# Mutating a helical minibinder against FliT

The surface of Marinococcus flagellar protein FliT covered by this binder was formed mostly by helices. It offered a hydrophobic patch built from leucines, an isoleucine and a tryptophan, a stretch rich in acidic side chains, and a smaller nonpolar site bordered by basic residues. The binder was a 66-residue minibinder with two helices joined by a loop. All structures and binding effects described here came from computation, not measurement.

Target sequence: MSVVRKLYVTTRELYEKVAQPMPVNEQPRDEYIESVDLFLQARDQQLKGLPPVEKWTEAERQLGEETIKMNRYIDGRLASWKQVIQEELQGSRQKRRHMGKYEQSGATASAYFFDSKN

Starting binder sequence: MSKKEKKKIILIRYYIEYASKLEKDAKRIEELAKKNGGLTKAERKLLRRAVIDAINFAKFLEKKYS

Each design was made from, and compared with, the best one so far, called the incumbent.

## Design 1: A33V

Ala33, in the binder's first helix, rested against target Leu89. The A33V substitution was predicted to reduce affinity greatly. Valine still touched Leu89, so the contacts did not explain the loss, although a β-branched side chain may have suited this helical site poorly.

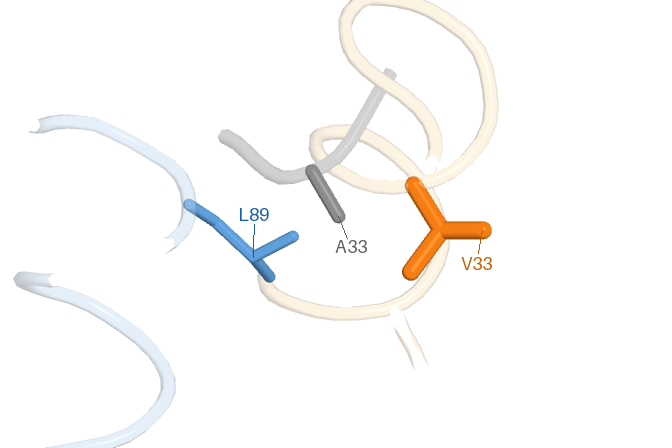
A33V beside target Leu89, with the old side chain gray, the new one orange and target residues blue. Throughout, dashed lines are the polar contacts of just the one model drawn; the text counts only contacts that most of the models share.

## Design 2: D53L

Asp53, in the binder's second helix, touched target Leu40 and formed a salt bridge with target Arg43, near the like charge of target Asp75. Versus the incumbent, D53L was predicted to bind far worse. Leucine kept only the Leu40 contact, and binder Phe57 also lost touch with Arg43. The salt bridge probably outweighed any repulsion from Asp75.

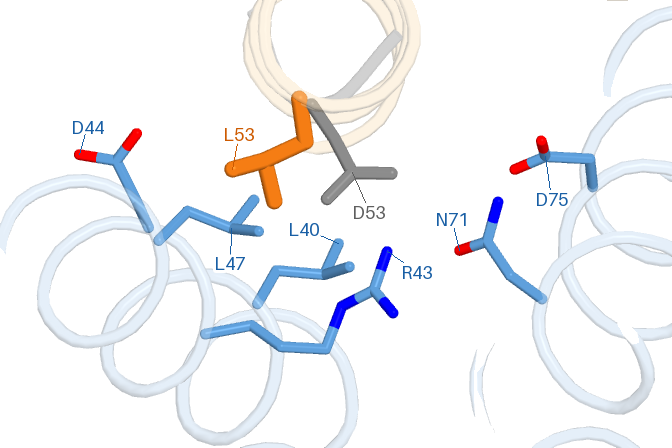
D53L with target Leu40, Arg43, Asp44 and Asp75.

## Design 3: E43D

Binder Glu43, early in the second helix, lay against target Ile85 and paired with target Arg93 and Arg97. Once E43D was introduced, the modelled binding became weaker. Aspartate kept Ile85 but paired with target Arg29 instead, while binder Thr40 lost its hydrogen bond to target Asp30. The shorter side chain may have placed its charge less well.

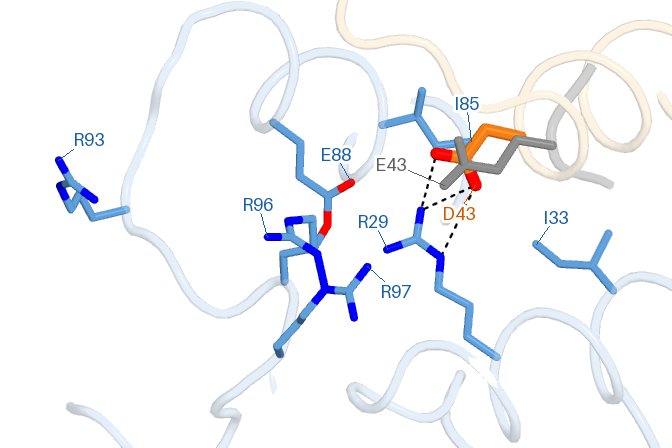
E43D among target Arg29, Ile85, Arg93 and Arg97.

## Design 4: E43N and I52V

This design replaced the arginine-paired Glu43 along with Ile52, a second-helix residue that grazed target Asp44. Within the binder, the E43N and I52V changes decreased predicted affinity. Asn43 touched target Ile85 but formed no salt bridge, and Val52 made no lasting contact. Loss of charge was a plausible cause, though the two mutations were not separated.

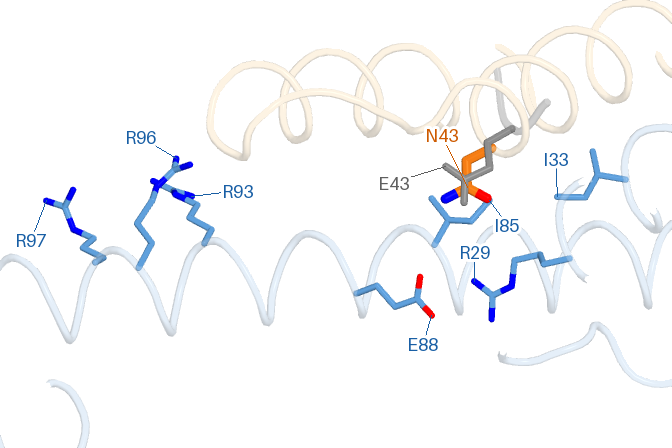
E43N with target Ile85, Arg93 and Arg97.

## Design 5: K64F

Lys64, near the end of the binder's second helix, lay along target Glu65 and Ile68 and formed a salt bridge with the former. The K64F variant's computed affinity increased. Phenylalanine gave up the salt bridge but kept both neighbours and reached target Trp56 and Gly64. Covering more of the hydrophobic patch probably repaid the lost ion pair. This design became the incumbent.

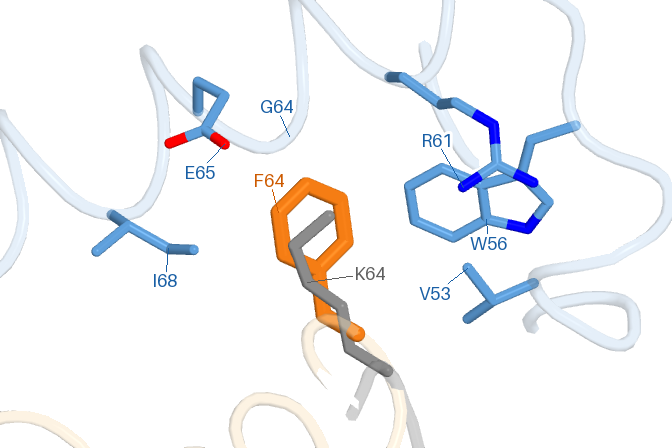
K64F with target Trp56, Gly64, Glu65 and Ile68.

## Design 6: K45R

In the incumbent, Lys45 of the second helix formed a salt bridge with target Asp37. When K45R was evaluated, the resulting binder was predicted to be about as tight as before. Arginine paired with target Glu34 as well as Asp37, but binder Arg49 lost its bridge to target Asp44, perhaps offsetting the gain. Lysine was retained.

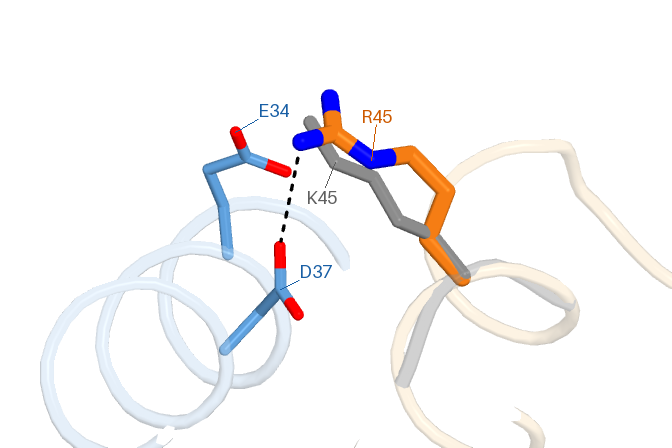
K45R beside target Glu34 and Asp37.

## Design 7: L22T

Leu22, in the binder's first helix, leaned on target Lys82. The L22T substitution enhanced predicted affinity. Threonine itself scarcely reached Lys82, but binder Leu47 now met that lysine, and binder Leu32 gained contact with target Gln86. A smaller side chain may have let its neighbours settle closer. L22T was carried forward with K64F.

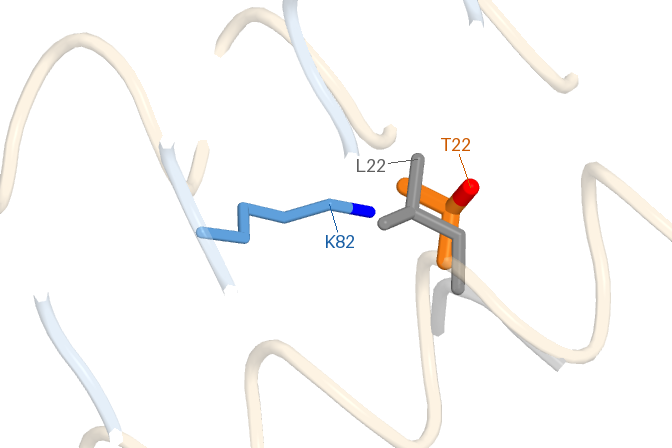
L22T next to target Lys82.

## Design 8: G37F and T40N

In the binder's loop, Gly37 skimmed target Leu89 and Arg93, while Thr40 touched target Glu26 and hydrogen-bonded to target Asp30. Versus the incumbent, the G37F and T40N design was expected to bind far worse. Asn40 kept the hydrogen bond, Phe37 only brushed target Arg97, and binder Asn36 lost its bond to the Leu89 backbone. Either mutation could have distorted the loop, since glycine permits unusual turns and threonine often caps a helix.

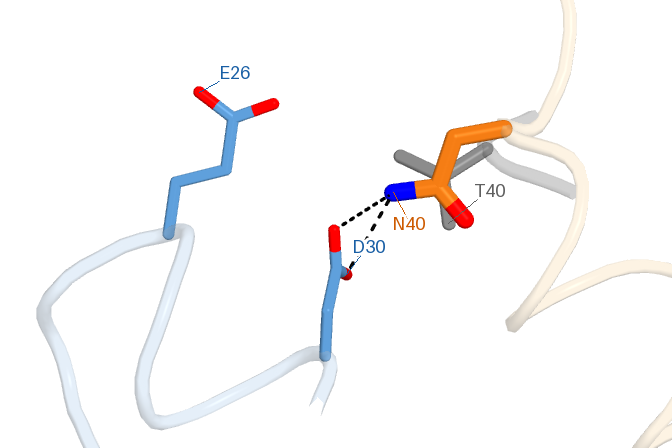
T40N with target Glu26 and Asp30.

## Design 9: N56G

Asn56, in the binder's second helix, made only glancing contact with target Asp44 and Leu47. With N56G introduced, the modelled binder became neither appreciably tighter nor weaker. Glycine just reached target Leu47, and the asparagine had apparently contributed little. The mutation was not kept.

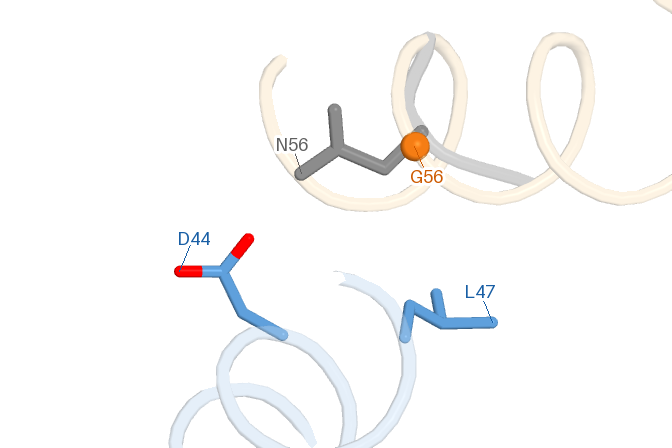
N56G near target Asp44 and Leu47.

## Design 10: L11E and L61V

Leu11, in the binder's first helix, grazed target Ile68 and Arg72, and Leu61, in its second, sat against Ile68. Together, the L11E and L61V changes increased the binder's computed affinity. Glu11 formed a salt bridge with Arg72, Val61 stayed on Ile68, and binder Tyr15 gained contacts with target Ile68 and Asn71, although binder Asp25 lost its bridge to target Lys82. The new ion pair, the room left by valine, or both may have helped. Both mutations entered the incumbent.

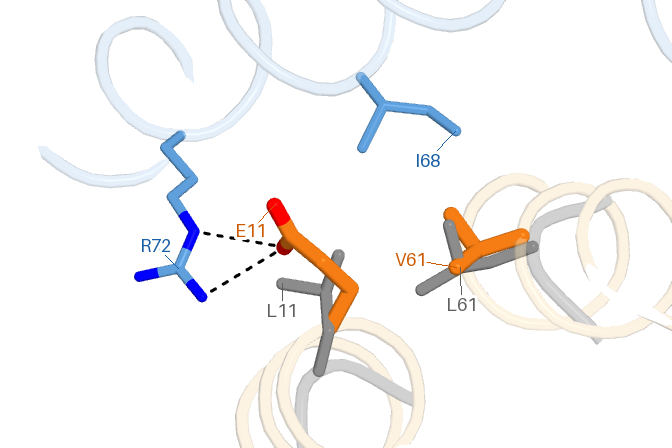
L11E and L61V with target Ile68 and Arg72.

## Design 11: Y14D and R49T

Tyr14, in the binder's first helix, lay against target Arg72. Arg49, in its second, touched target Leu40 and Gln41 and paired with target Asp37 and Asp44. The Y14D and R49T variant's predicted affinity was roughly maintained. Asp14 formed a salt bridge with Arg72, while Thr49 kept Leu40 and hydrogen-bonded to Asp37. A gain at one site may have balanced a loss at the other, and the incumbent stood.

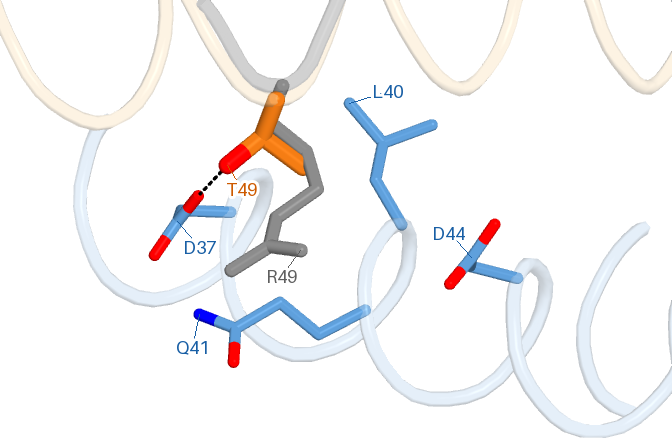
R49T with target Asp37, Leu40, Gln41 and Asp44.

## Design 12: Y15I and F64I

Binder Tyr15, in the first helix, hydrogen-bonded to the target backbone at Ile68 and Arg72, and binder Phe64 covered the patch around target Trp56. When Y15I and F64I were evaluated, the result was computed to bind about as tightly as the incumbent. Ile15 hardly met the target, whereas Ile64 still touched target Trp56, Gly64 and Ile68. This suggested that an aliphatic side chain could serve at position 64, and that the tyrosine's hydrogen bonds were dispensable in this pairing. Neither mutation was adopted.

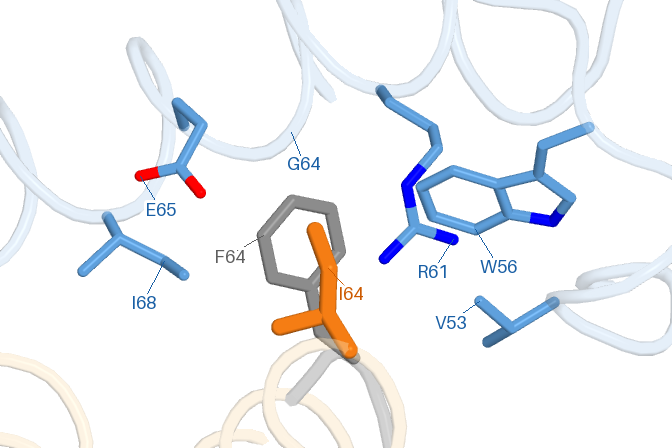
F64I with target Trp56, Gly64 and Ile68.

## Design 13: Y14W and F64D

Binder Tyr14 rested on target Arg72, and binder Phe64 reached from target Trp56 to Glu65 and Ile68. The Y14W and F64D substitutions sharply reduced predicted affinity. Trp14 preserved the Arg72 contact, but Asp64 made only faint contact with the hydrophobic patch. A short, charged side chain facing nonpolar surface was the likelier cause, although it was not tested alone.

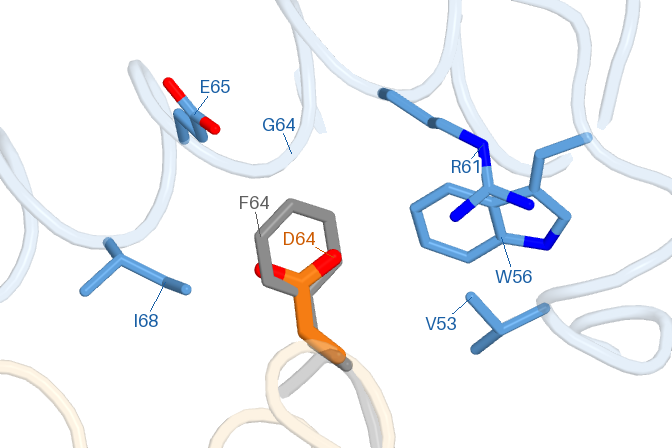
F64D with target Val53, Trp56, Glu65 and Ile68.

## Design 14: V61W

Val61, in the binder's second helix, sat against target Ile68. Versus the incumbent, V61W was predicted to bind much worse. Tryptophan still touched Ile68, but binder Tyr15 lost its contact with target Asn71 and its hydrogen bond to the backbone of target Arg72. The bulky ring probably crowded a site that had accommodated leucine and valine.

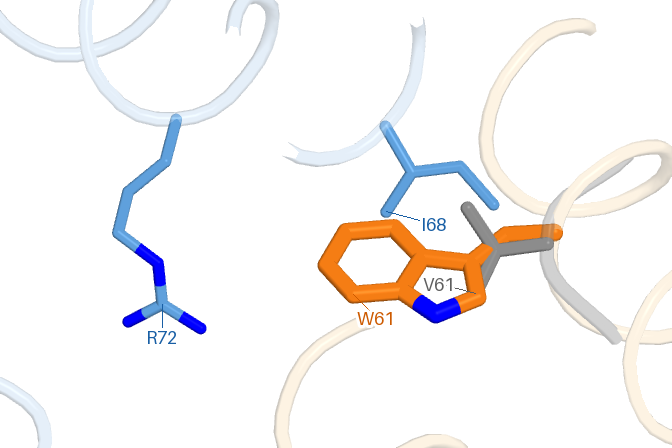
V61W beside target Ile68 and Arg72.

## Design 15: Y14D and A33V

In the binder's first helix, Tyr14 touched target Arg72 and Ala33 touched target Leu89. Once Y14D and A33V were introduced, the binder was expected to be weaker. Asp14 again paired with Arg72, but Val33 scarcely reached Leu89, and binder Asn36 no longer nestled against that leucine. Valine was the likelier liability, given its earlier effect alone.

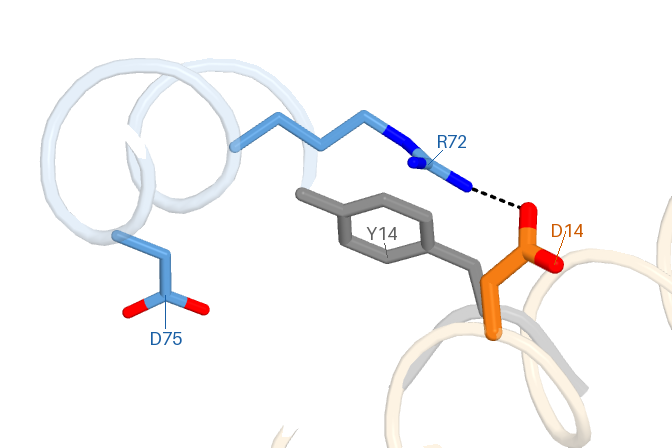
Y14D with target Arg72 and Asp75.

## Design 16: L32I

Leu32, late in the binder's first helix, lay across target Gln86, Leu89 and Gln90. The L32I change did not appreciably alter predicted affinity. Isoleucine reached the same residues, which probably made it an adequate substitute, although binder Ala33 and Asn36 lost their packing against Leu89. Leucine stayed.

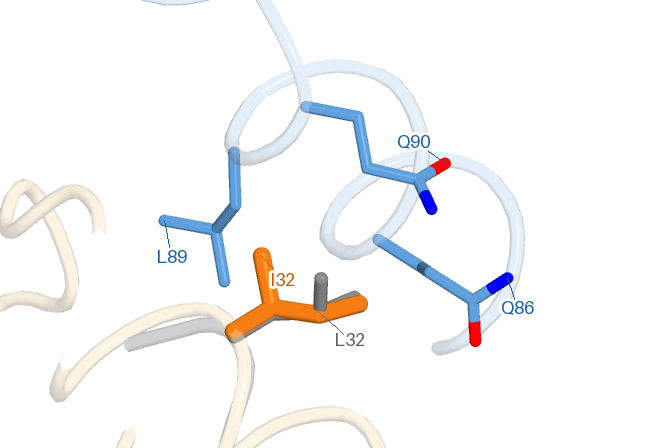
L32I with target Gln86, Leu89 and Gln90.

## Design 17: K7R and K41E

Lys7, in the binder's first helix, only brushed target Glu65, and Lys41, in its second, had no consistent partner on FliT. The K7R and K41E variant's computed affinity was essentially maintained. Neither new residue made a lasting contact, so even the charge reversal was probably too peripheral to matter. The incumbent was unchanged.

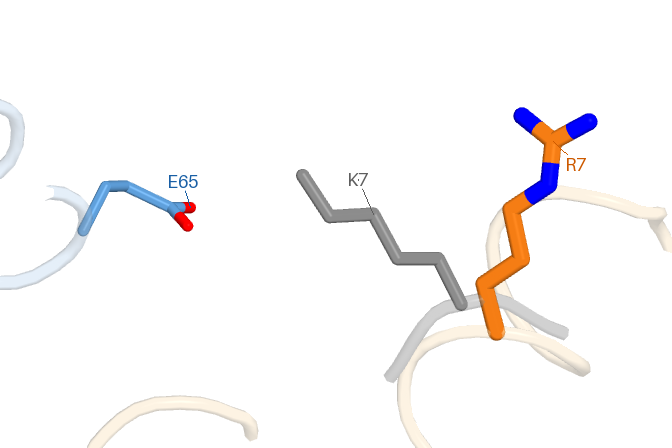
K7R with target Glu65.

## Design 18: E11D and Y14W

Binder Glu11 formed a salt bridge with target Arg72, and binder Tyr14 lay against the same arginine. When E11D and Y14W were evaluated, the resulting binder was predicted to be about as tight as the incumbent. Asp11 kept the salt bridge and Trp14 kept the packing, so each apparently filled its predecessor's role. Neither was carried forward.

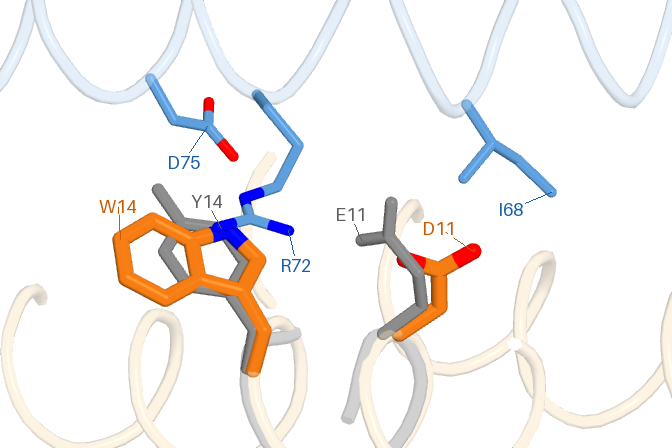
E11D and Y14W with target Ile68, Arg72 and Asp75.

## The final design: L11E, L22T, L61V and K64F

The best design overall was design 10, which combined K64F, L22T, L11E and L61V. It was predicted to bind far better than the starting binder, and its interface was modelled with confidence.

Final binder sequence: MSKKEKKKIIEIRYYIEYASKTEKDAKRIEELAKKNGGLTKAERKLLRRAVIDAINFAKFVEKFYS

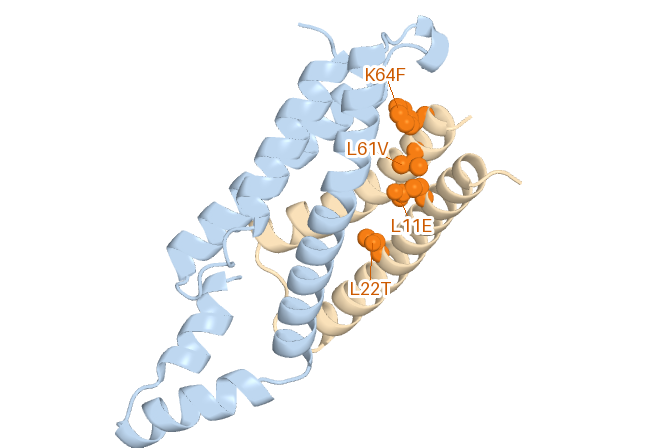
The whole final complex, with the target pale blue, the binder pale orange and the L11E, L22T, L61V and K64F side chains as orange spheres.

## What FliT wanted from a binder

The predictions favored nonpolar side chains over the patch formed by target Leu47, Trp56 and Ile68, supplied by binder Phe57, Phe60, Val61 and Phe64. Position 64 did best with a hydrophobic residue, and position 61 with one of modest size. Further along, binder Leu46 and Leu47 met target Trp81, while Ala33 and a leucine or isoleucine at binder position 32 lay by target Leu89.

Around this packing, the predictions favored complementary charges: binder Asp53 facing target Arg43, a glutamate at binder position 43 among the target's arginines, and probably an acid at binder position 11 beside target Arg72. Binder Arg49 paired with the acidic stretch but could be replaced alongside Y14D. Near target Lys82, threonine was preferred to leucine at binder position 22.

They disfavored valine at binder position 33, tryptophan at 61, leucine at 53 and a shortened acid at 43. On the less direct evidence of paired mutations, they also argued against aspartate at 64 and for keeping the binder's loop residues Gly37 and Thr40. An added salt bridge did not by itself ensure better predicted binding.